The site on this glutaredoxin from Pseudomonadota poses a problem of mixed chemistry. Aromatic rings, prolines and a methionine lie among charged and polar groups on helices and adjoining loops, so a binder has to cover nonpolar surface without stranding polar groups away from water. The binder here is a nanobody (VHH) of 123 residues.

Target sequence: MSNIIIYTSTFCPYCTMAKRLLDKKGAVYSEINVDAEPGLRQEMVLKTKRRTVPQIYIGDFHVGGFDDLYALEQQSRLDPLLTS

Starting nanobody: EVQLVESGGGLVQPGGSLTLSCAASGFTFSYALMAWYRQAPGKKRELVAYIDIFRDTDYMDSVKGRFTISRDNAKNSVYLQMNSLRAEDTAVYYCAKIEQGADFEDPDEIKYWGQGTLVTVSS

This is the structural model for those sequences.
């Protein structure tokens, strides 16, 4: 099992869709809500070079946002990443 | 190019019903979060409902239980069934494609709108 991190915000339907996809896969992930504390969004931007949520990591691999996660699923590439 | 075309608006009496339709083209519809907004005269455009790619939905409080959003991915269409209509539902209704990262409660962040369909609720 890979360590999975998802950066989210409080009202984020694309974050909800990303979490739902991971839940359907039985994946366990840590959620970092960038609205929960000052500085969390800047930490995400420094790490990812992206300002938008969601942002997903599987281990050290930066997947990107929901569209990137879903593309992996449609290409049958998500399951191998989740089980590696 | 992204195109969104609303239809189904009209004049209806209070308590009546209408079904709005939005035909979409120019993008992969089944990957997109879709929403309906409305704009009453003299007011800001506001989110009414959205539907995600898994058909999960949410609604503004004033329309919960009366309006139902749905989608048909085979027809690249999103619908708004409006029941128990009230005078305050009178507005131009807009279909929208919601981009990832957009604050869709801020209409200025929405890039893709239809031209709108007028719903008038009056006796």
């Amino acid at each position: 099992m890979s360590n999975i991190i998802i950066y989210t915000s409080t009202f984020c339907p694309y974050c909800t869709m990303a979490k739902r996809l991971l839940d359907k896969k039985g994946a366990v992930y840590s959620e970092i809500n960038v609205d929960a504390e000052p500085g969390l969004r800047q930490e995400m931007v420094l790490k990812t070079k992206r300002r938008t949520v969601p942002q997903i990591y599987i281990g050290d691999f930066h997947v990107g946002g929901f569209d990137d996660l879903y593309a992996l699923e449609q290409q049958s590439r998500l399951d191998p990443l989740l089980t590696s | 190019e992204v195109q969104l075309v609303e239809s189904g608006g009209g004049l209806v009496q209070p308590g009546g019903s209408l079904t709005l339709s939005c035909a979409a083209s120019g993008f992969t519809f089944s990957y997109a979060l879709m929403a309906w907004y409305r704009q009453a005269p003299g007011k800001k455009r506001e989110l009414v409902a959205y539907i995600d790619i898994f058909r999960d939905t949410d609604y503004m409080d004033s329309v919960k239980g009366r309006f139902t959003i749905s989608r048909d991915n085979a027809k690249n269409s999103v619908y708004l069934q409006m029941n128990s209509l009230r005078a305050e539902d009178t507005a131009v209704y807009y279909c929208a494609k919601i981009e990832q990262g957009a604050d869709f409660e801020d209409p200025d962040e929405i890039k893709y709108w239809g031209q709108g369909t007028l719903v008038t609720v009056s006796s």

Residues are numbered sequentially along each chain, without an antibody numbering scheme. All structures of the complex are predictions, and every effect on binding is computed from them rather than measured.

## Design 1: F54E

The change F54E, in the binder's CDR2, is predicted to impair binding. Phe54 rests against the target's Met17 and Arg20, whereas the glutamate variant has no reliably modelled position on the target. A carboxylate could in principle pair with Arg20, but it probably cannot replace the ring's nonpolar surface.

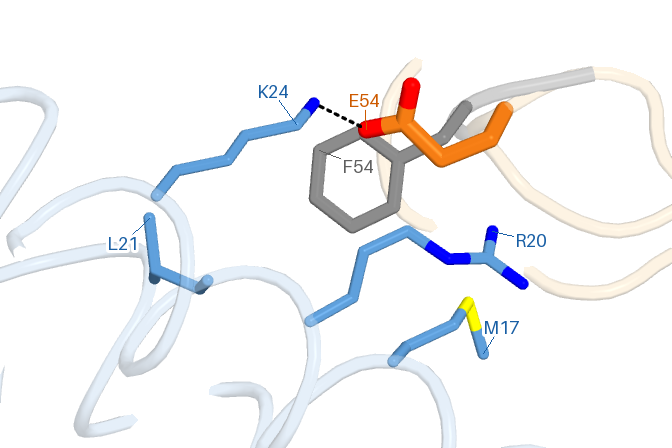
F54E beside target Met17 and Arg20, with the old side chain in gray, the new one in orange and target residues in blue. The close-ups each come from a single predicted structure, whose polar contacts are dashed; only those that persist from model to model count as bonds in the text.

## Design 2: Y50V

With Y50V in CDR2, computed binding stays about level. Tyr50 touches the target's Pro13; the smaller valine finds no steady partner, while binder Tyr31 gains contact with target Asp67. The ring appears dispensable in this setting, but the change is not kept.

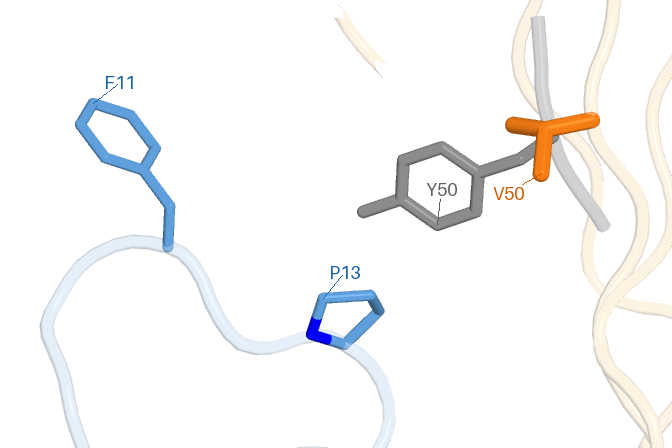
Y50V near the target's Phe11 and Pro13.

## Design 3: Q100W

Computed binding goes down sharply with Q100W in CDR3. Gln100 lies against the target's Tyr14, Pro54, Gly65 and Phe66, and hydrogen-bonds to Asp67 and the Phe66 backbone. Tryptophan yields no trustworthy complex, plausibly because its bulky ring cannot reproduce those bonds.

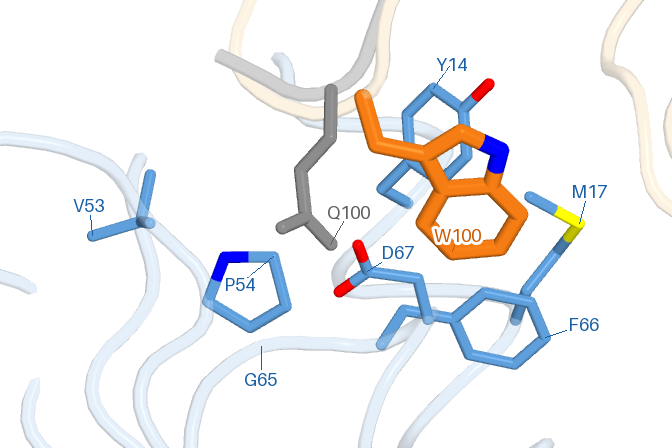
Q100W laid onto the earlier design's pose, among target Tyr14, Pro54, Gly65, Phe66 and Asp67.

## Design 4: F54L

F54L underperforms the starting design in silico. Leucine keeps this CDR2 position hydrophobic, yet the binder's placement becomes uncertain. Packing against the target's Met17 and Arg20 may require the breadth of a flat ring.

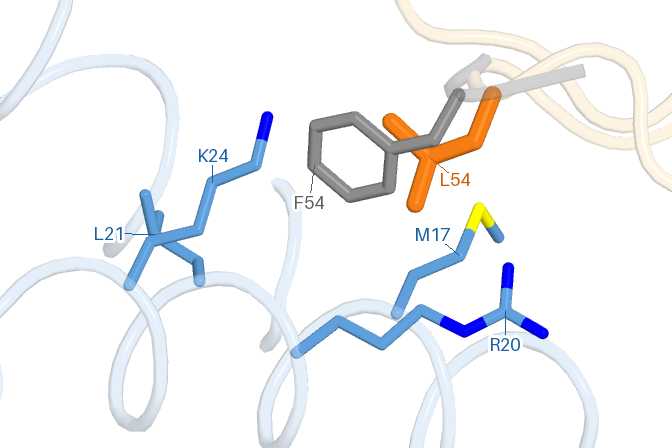
F54L with target Met17, Arg20, Leu21 and Lys24.

## Design 5: Q100E

Q100E is predicted to improve binding, and this variant becomes the working design. Glutamate keeps glutamine's contacts with the target's Tyr14, Gly65 and Phe66, and now hydrogen-bonds to the backbone of both Phe66 and Asp67. Backbone NH groups suit a carboxylate, which may outweigh repulsion from the nearby Asp67 side chain. Binder Tyr31 also gains a hydrogen bond to target Gln74.

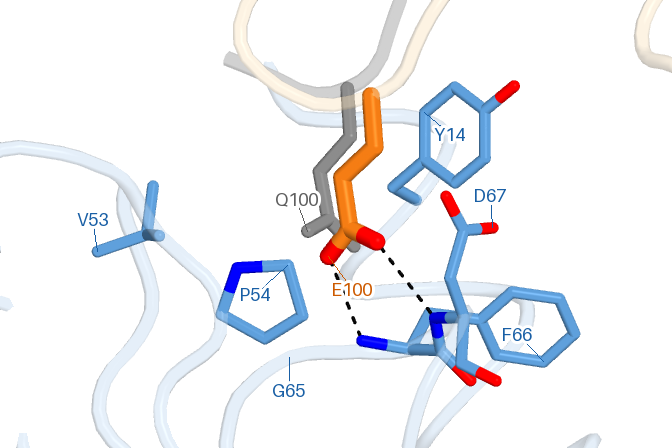
Q100E among the target's Tyr14, Gly65, Phe66 and Asp67.

## Design 6: F54Q

Adding F54Q to the working design sends computed binding far down. No dependable arrangement emerges once glutamine replaces the ring that lies on target Met17 and Arg20. Since glutamine is neutral, charge alone is unlikely to explain this position's sensitivity.

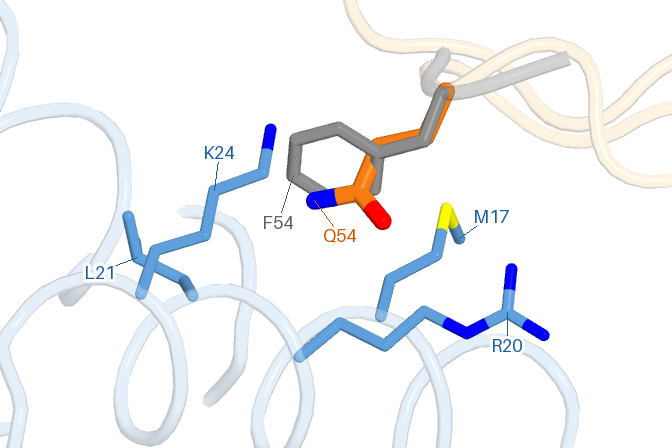
F54Q next to target Met17 and Arg20.

## Design 7: D56P

D56P, in CDR2, is predicted to impair binding severely. Asp56 forms a salt bridge with the target's Arg20, and the proline variant cannot be placed with confidence. Proline both removes the charge and restricts the backbone, so the damage may come from a distorted loop rather than from the missing bridge.

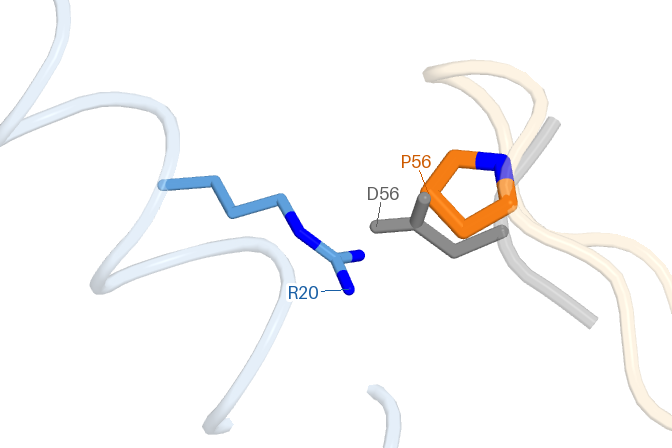
D56P beside the target's Arg20.

## Design 8: D58W

D58W outperforms the working design by a wide margin in silico and is carried forward with Q100E. Asp58, in CDR2, has no lasting target contact, whereas tryptophan reaches Phe11 on a target loop. Binder Leu47, in the framework, also meets Phe11, and binder Phe54 gains target Phe66, although binder Tyr31 loses its packing against target Gln74. The gain probably comes from covering Phe11 with nonpolar side chains.

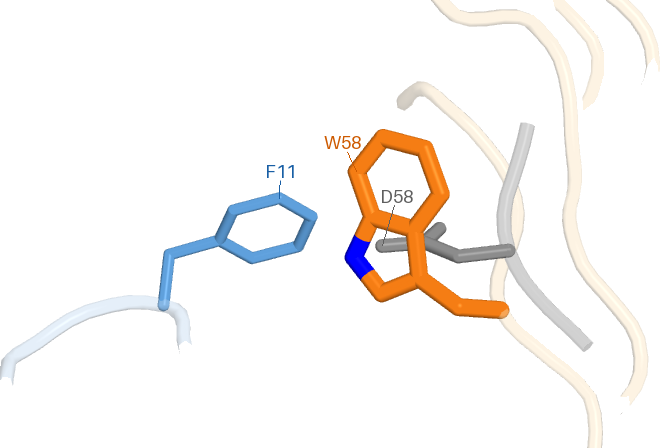
D58W beside the target's Phe11.

## Design 9: I53R

Computed binding goes down steeply with I53R in CDR2. Ile53 sits against a hydrophobic cluster of target Met17, Phe66 and Tyr70, and arginine leaves the complex without a credible geometry. A long, charged side chain is likely to be costly to bury here.

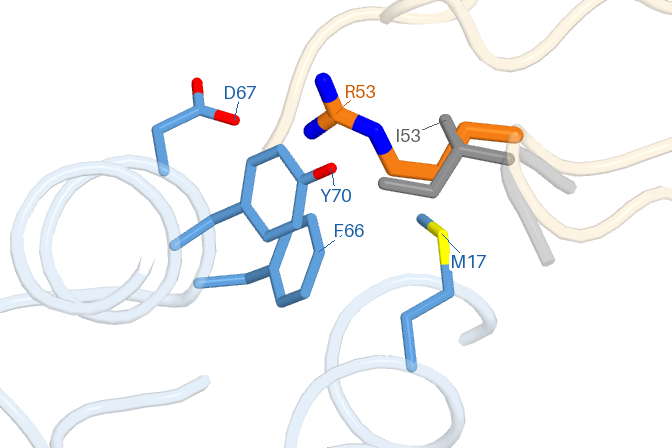
I53R among target Met17, Phe66, Asp67 and Tyr70.

## Design 10: Y31D

With Y31D in CDR1, computed binding goes up, and the change joins the working design. Tyr31 leans on the target's Tyr70 and hydrogen-bonds to its Gln74. Aspartate still touches Tyr70 and hydrogen-bonds to both residues, suggesting that a short acceptor suits these polar groups on the helix. Contacts of binder Glu100 with target Pro54 and binder Glu105 with target Phe11 lapse.

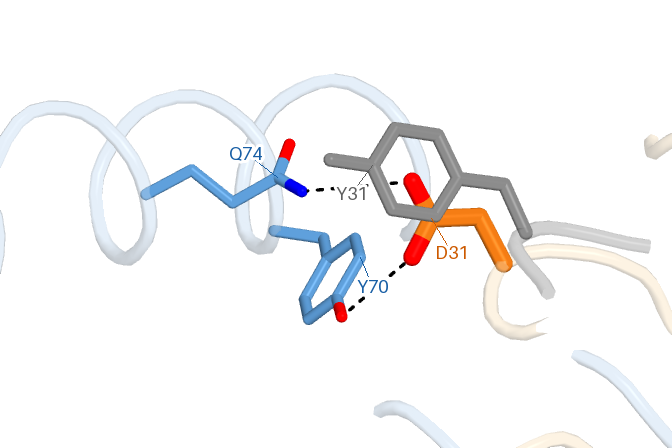
Y31D with the target's Tyr70 and Gln74.

## Design 11: Y50W

Y50W underperforms badly in silico. Tyr50 by now touches both Phe11 and Pro13 of the target, and tryptophan retains only Pro13. Binder Glu100 and Glu105 regain target Pro54 and Phe11, respectively, without compensating. The larger ring may fit poorly where binder Leu47 and Trp58 already converge on Phe11.

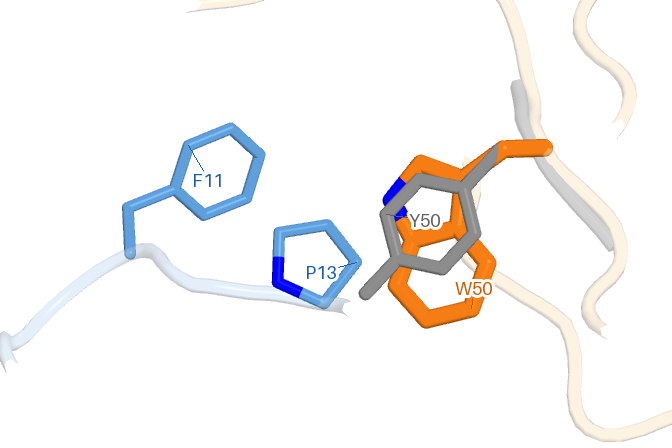
Y50W next to target Phe11 and Pro13.

## Design 12: D52E

The CDR2 change D52E is predicted to impair binding. Aspartate and glutamate both touch the target's Met17, so the contacts do not explain the difference.

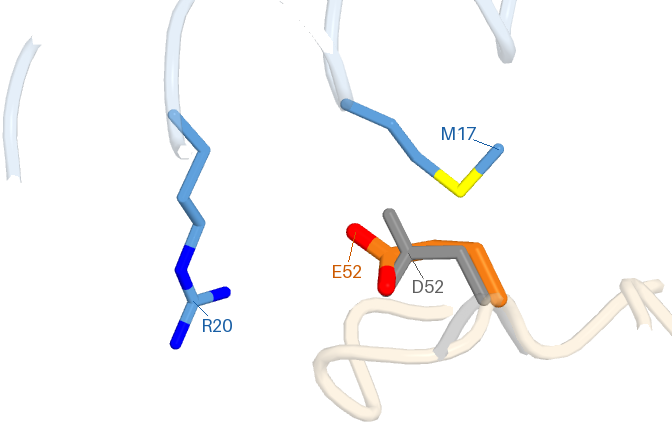
D52E near the target's Met17 and Arg20.

## Design 13: D56G

D56G leaves computed binding essentially unchanged and is not adopted. The salt bridge to target Arg20 gives way to a glancing contact, and binder Phe54 gains target Tyr70. This tolerance suggests that proline's effect here stems from backbone restriction. Binder Asp31 also loses its contacts with target Tyr70 and Gln74, so its hydrogen bonds may not fully explain its benefit.

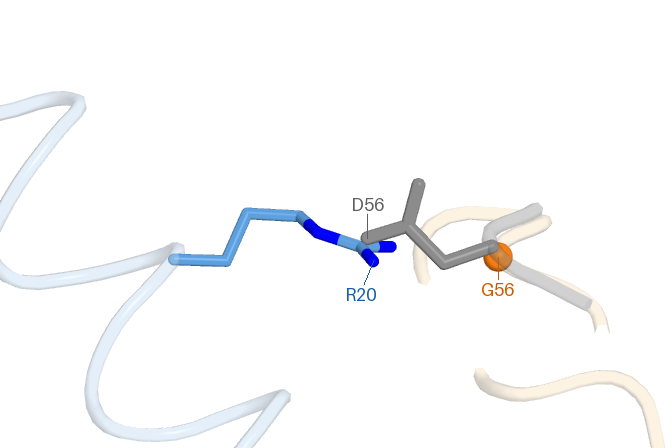
D56G with target Arg20.

## Design 14: E100W

A large drop in computed binding follows E100W. Tryptophan lies against the target's Tyr14, Met17, Phe66 and Asp67 and bonds to Tyr14 through its own backbone, but glutamate's hydrogen bonds to the target backbone disappear. Binder Asp31 also loses some contacts, while binder Glu105 regains target Phe11. As with Q100W, bulk seems a poor substitute for a well-placed acceptor.

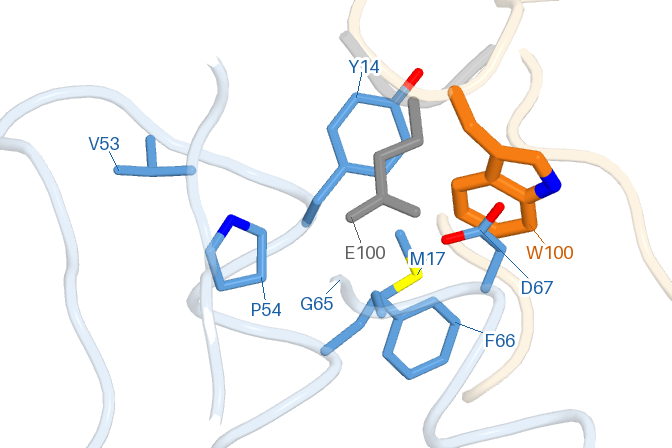
E100W among target Tyr14, Met17, Phe66 and Asp67.

## Design 15: Y50D

Y50D is predicted to impair binding greatly. The ring against target Phe11 and Pro13 is gone, and no convincing complex results. Because valine is tolerated, albeit in the starting design, a charge beside this nonpolar patch is a plausible cause.

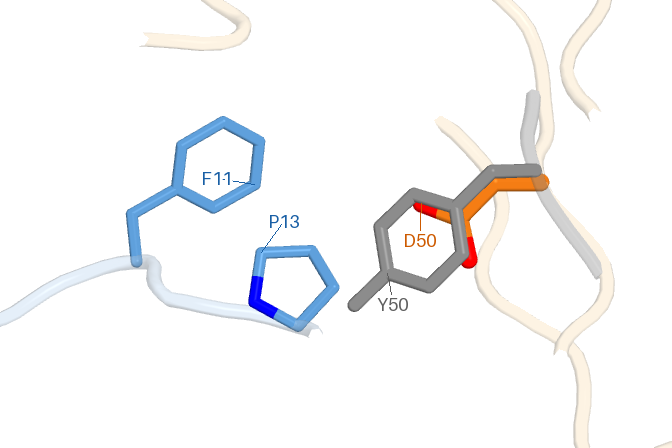
Y50D beside target Phe11 and Pro13.

## Design 16: L33I

L33I, in CDR1, falls far short of the working design in silico. Leu33 contacts the target's Tyr14 and Met17; isoleucine keeps both and adds Pro13. Binder Phe54, Glu100 and Glu105 also gain contacts, but binder Asp31 loses target Tyr70 and Gln74. Branching closer to the backbone may shift CDR1, though the contacts alone do not account for so large an effect.

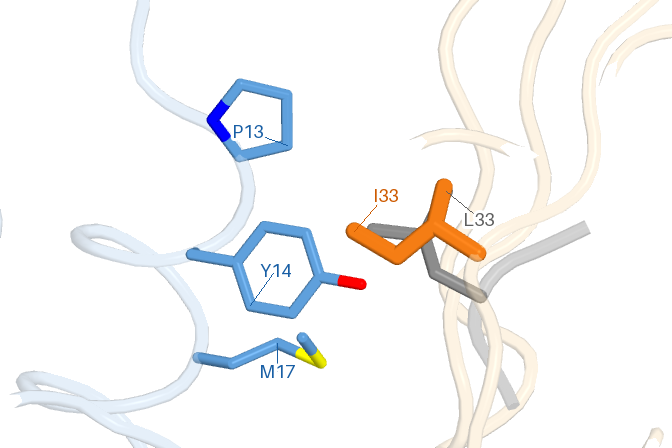
L33I with the target's Pro13, Tyr14 and Met17.

## Design 17: F54L

Made in the current working design, F54L drives computed binding sharply down. Phe54 spans the target's Met17, Arg20 and Phe66, while leucine reaches only Met17. Binder Asp31 loses its target contacts, and binder Glu100 and Glu105 regain Pro54 and Phe11 on the target. Every replacement tried at position 54 points to a need for the aromatic ring.

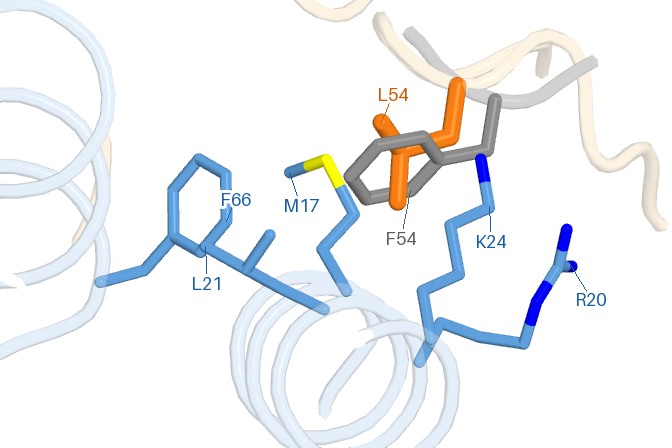
F54L among target Met17, Arg20 and Phe66.

## The resulting design

The best design overall is Y31D+D58W+Q100E. It far outperforms the starting nanobody in silico, and its interface is predicted with confidence.

Final sequence: EVQLVESGGGLVQPGGSLTLSCAASGFTFSDALMAWYRQAPGKKRELVAYIDIFRDTWYMDSVKGRFTISRDNAKNSVYLQMNSLRAEDTAVYYCAKIEEGADFEDPDEIKYWGQGTLVTVSS

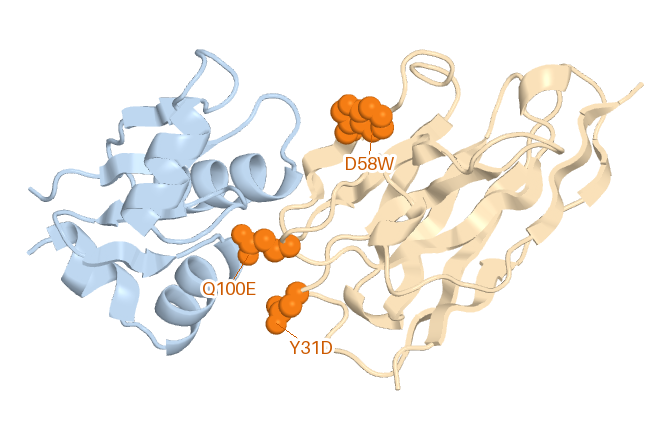
The whole final complex, with the target in pale blue, the binder in pale orange and the side chains of Y31D+D58W+Q100E as orange spheres.

## What the target asks of a binder

The predictions favor a closely fitted nonpolar core: binder Leu33 against target Tyr14 and Met17, binder Ile53 against target Met17, Phe66 and Tyr70, and the ring of binder Phe54 across target Met17, Arg20 and Phe66. They also favor covering the target's Phe11 with a large aromatic residue at binder position 58, alongside the binder's Leu47, Tyr50 and Phe104.

Acidic side chains are favored where the target offers hydrogen-bond donors: binder Glu100 at the backbone of target Phe66 and Asp67, and binder Asp31 at target Tyr70 and Gln74. The salt bridge from binder Asp56 appears optional.

On the binder, the predictions argue against the charged residues tried at positions 50, 53 and 54, loss of the ring at 54, tryptophan at 50 or 100, and proline at 56. Even the conservative L33I and D52E lower computed binding, so side-chain shape appears to matter here as well as chemical class.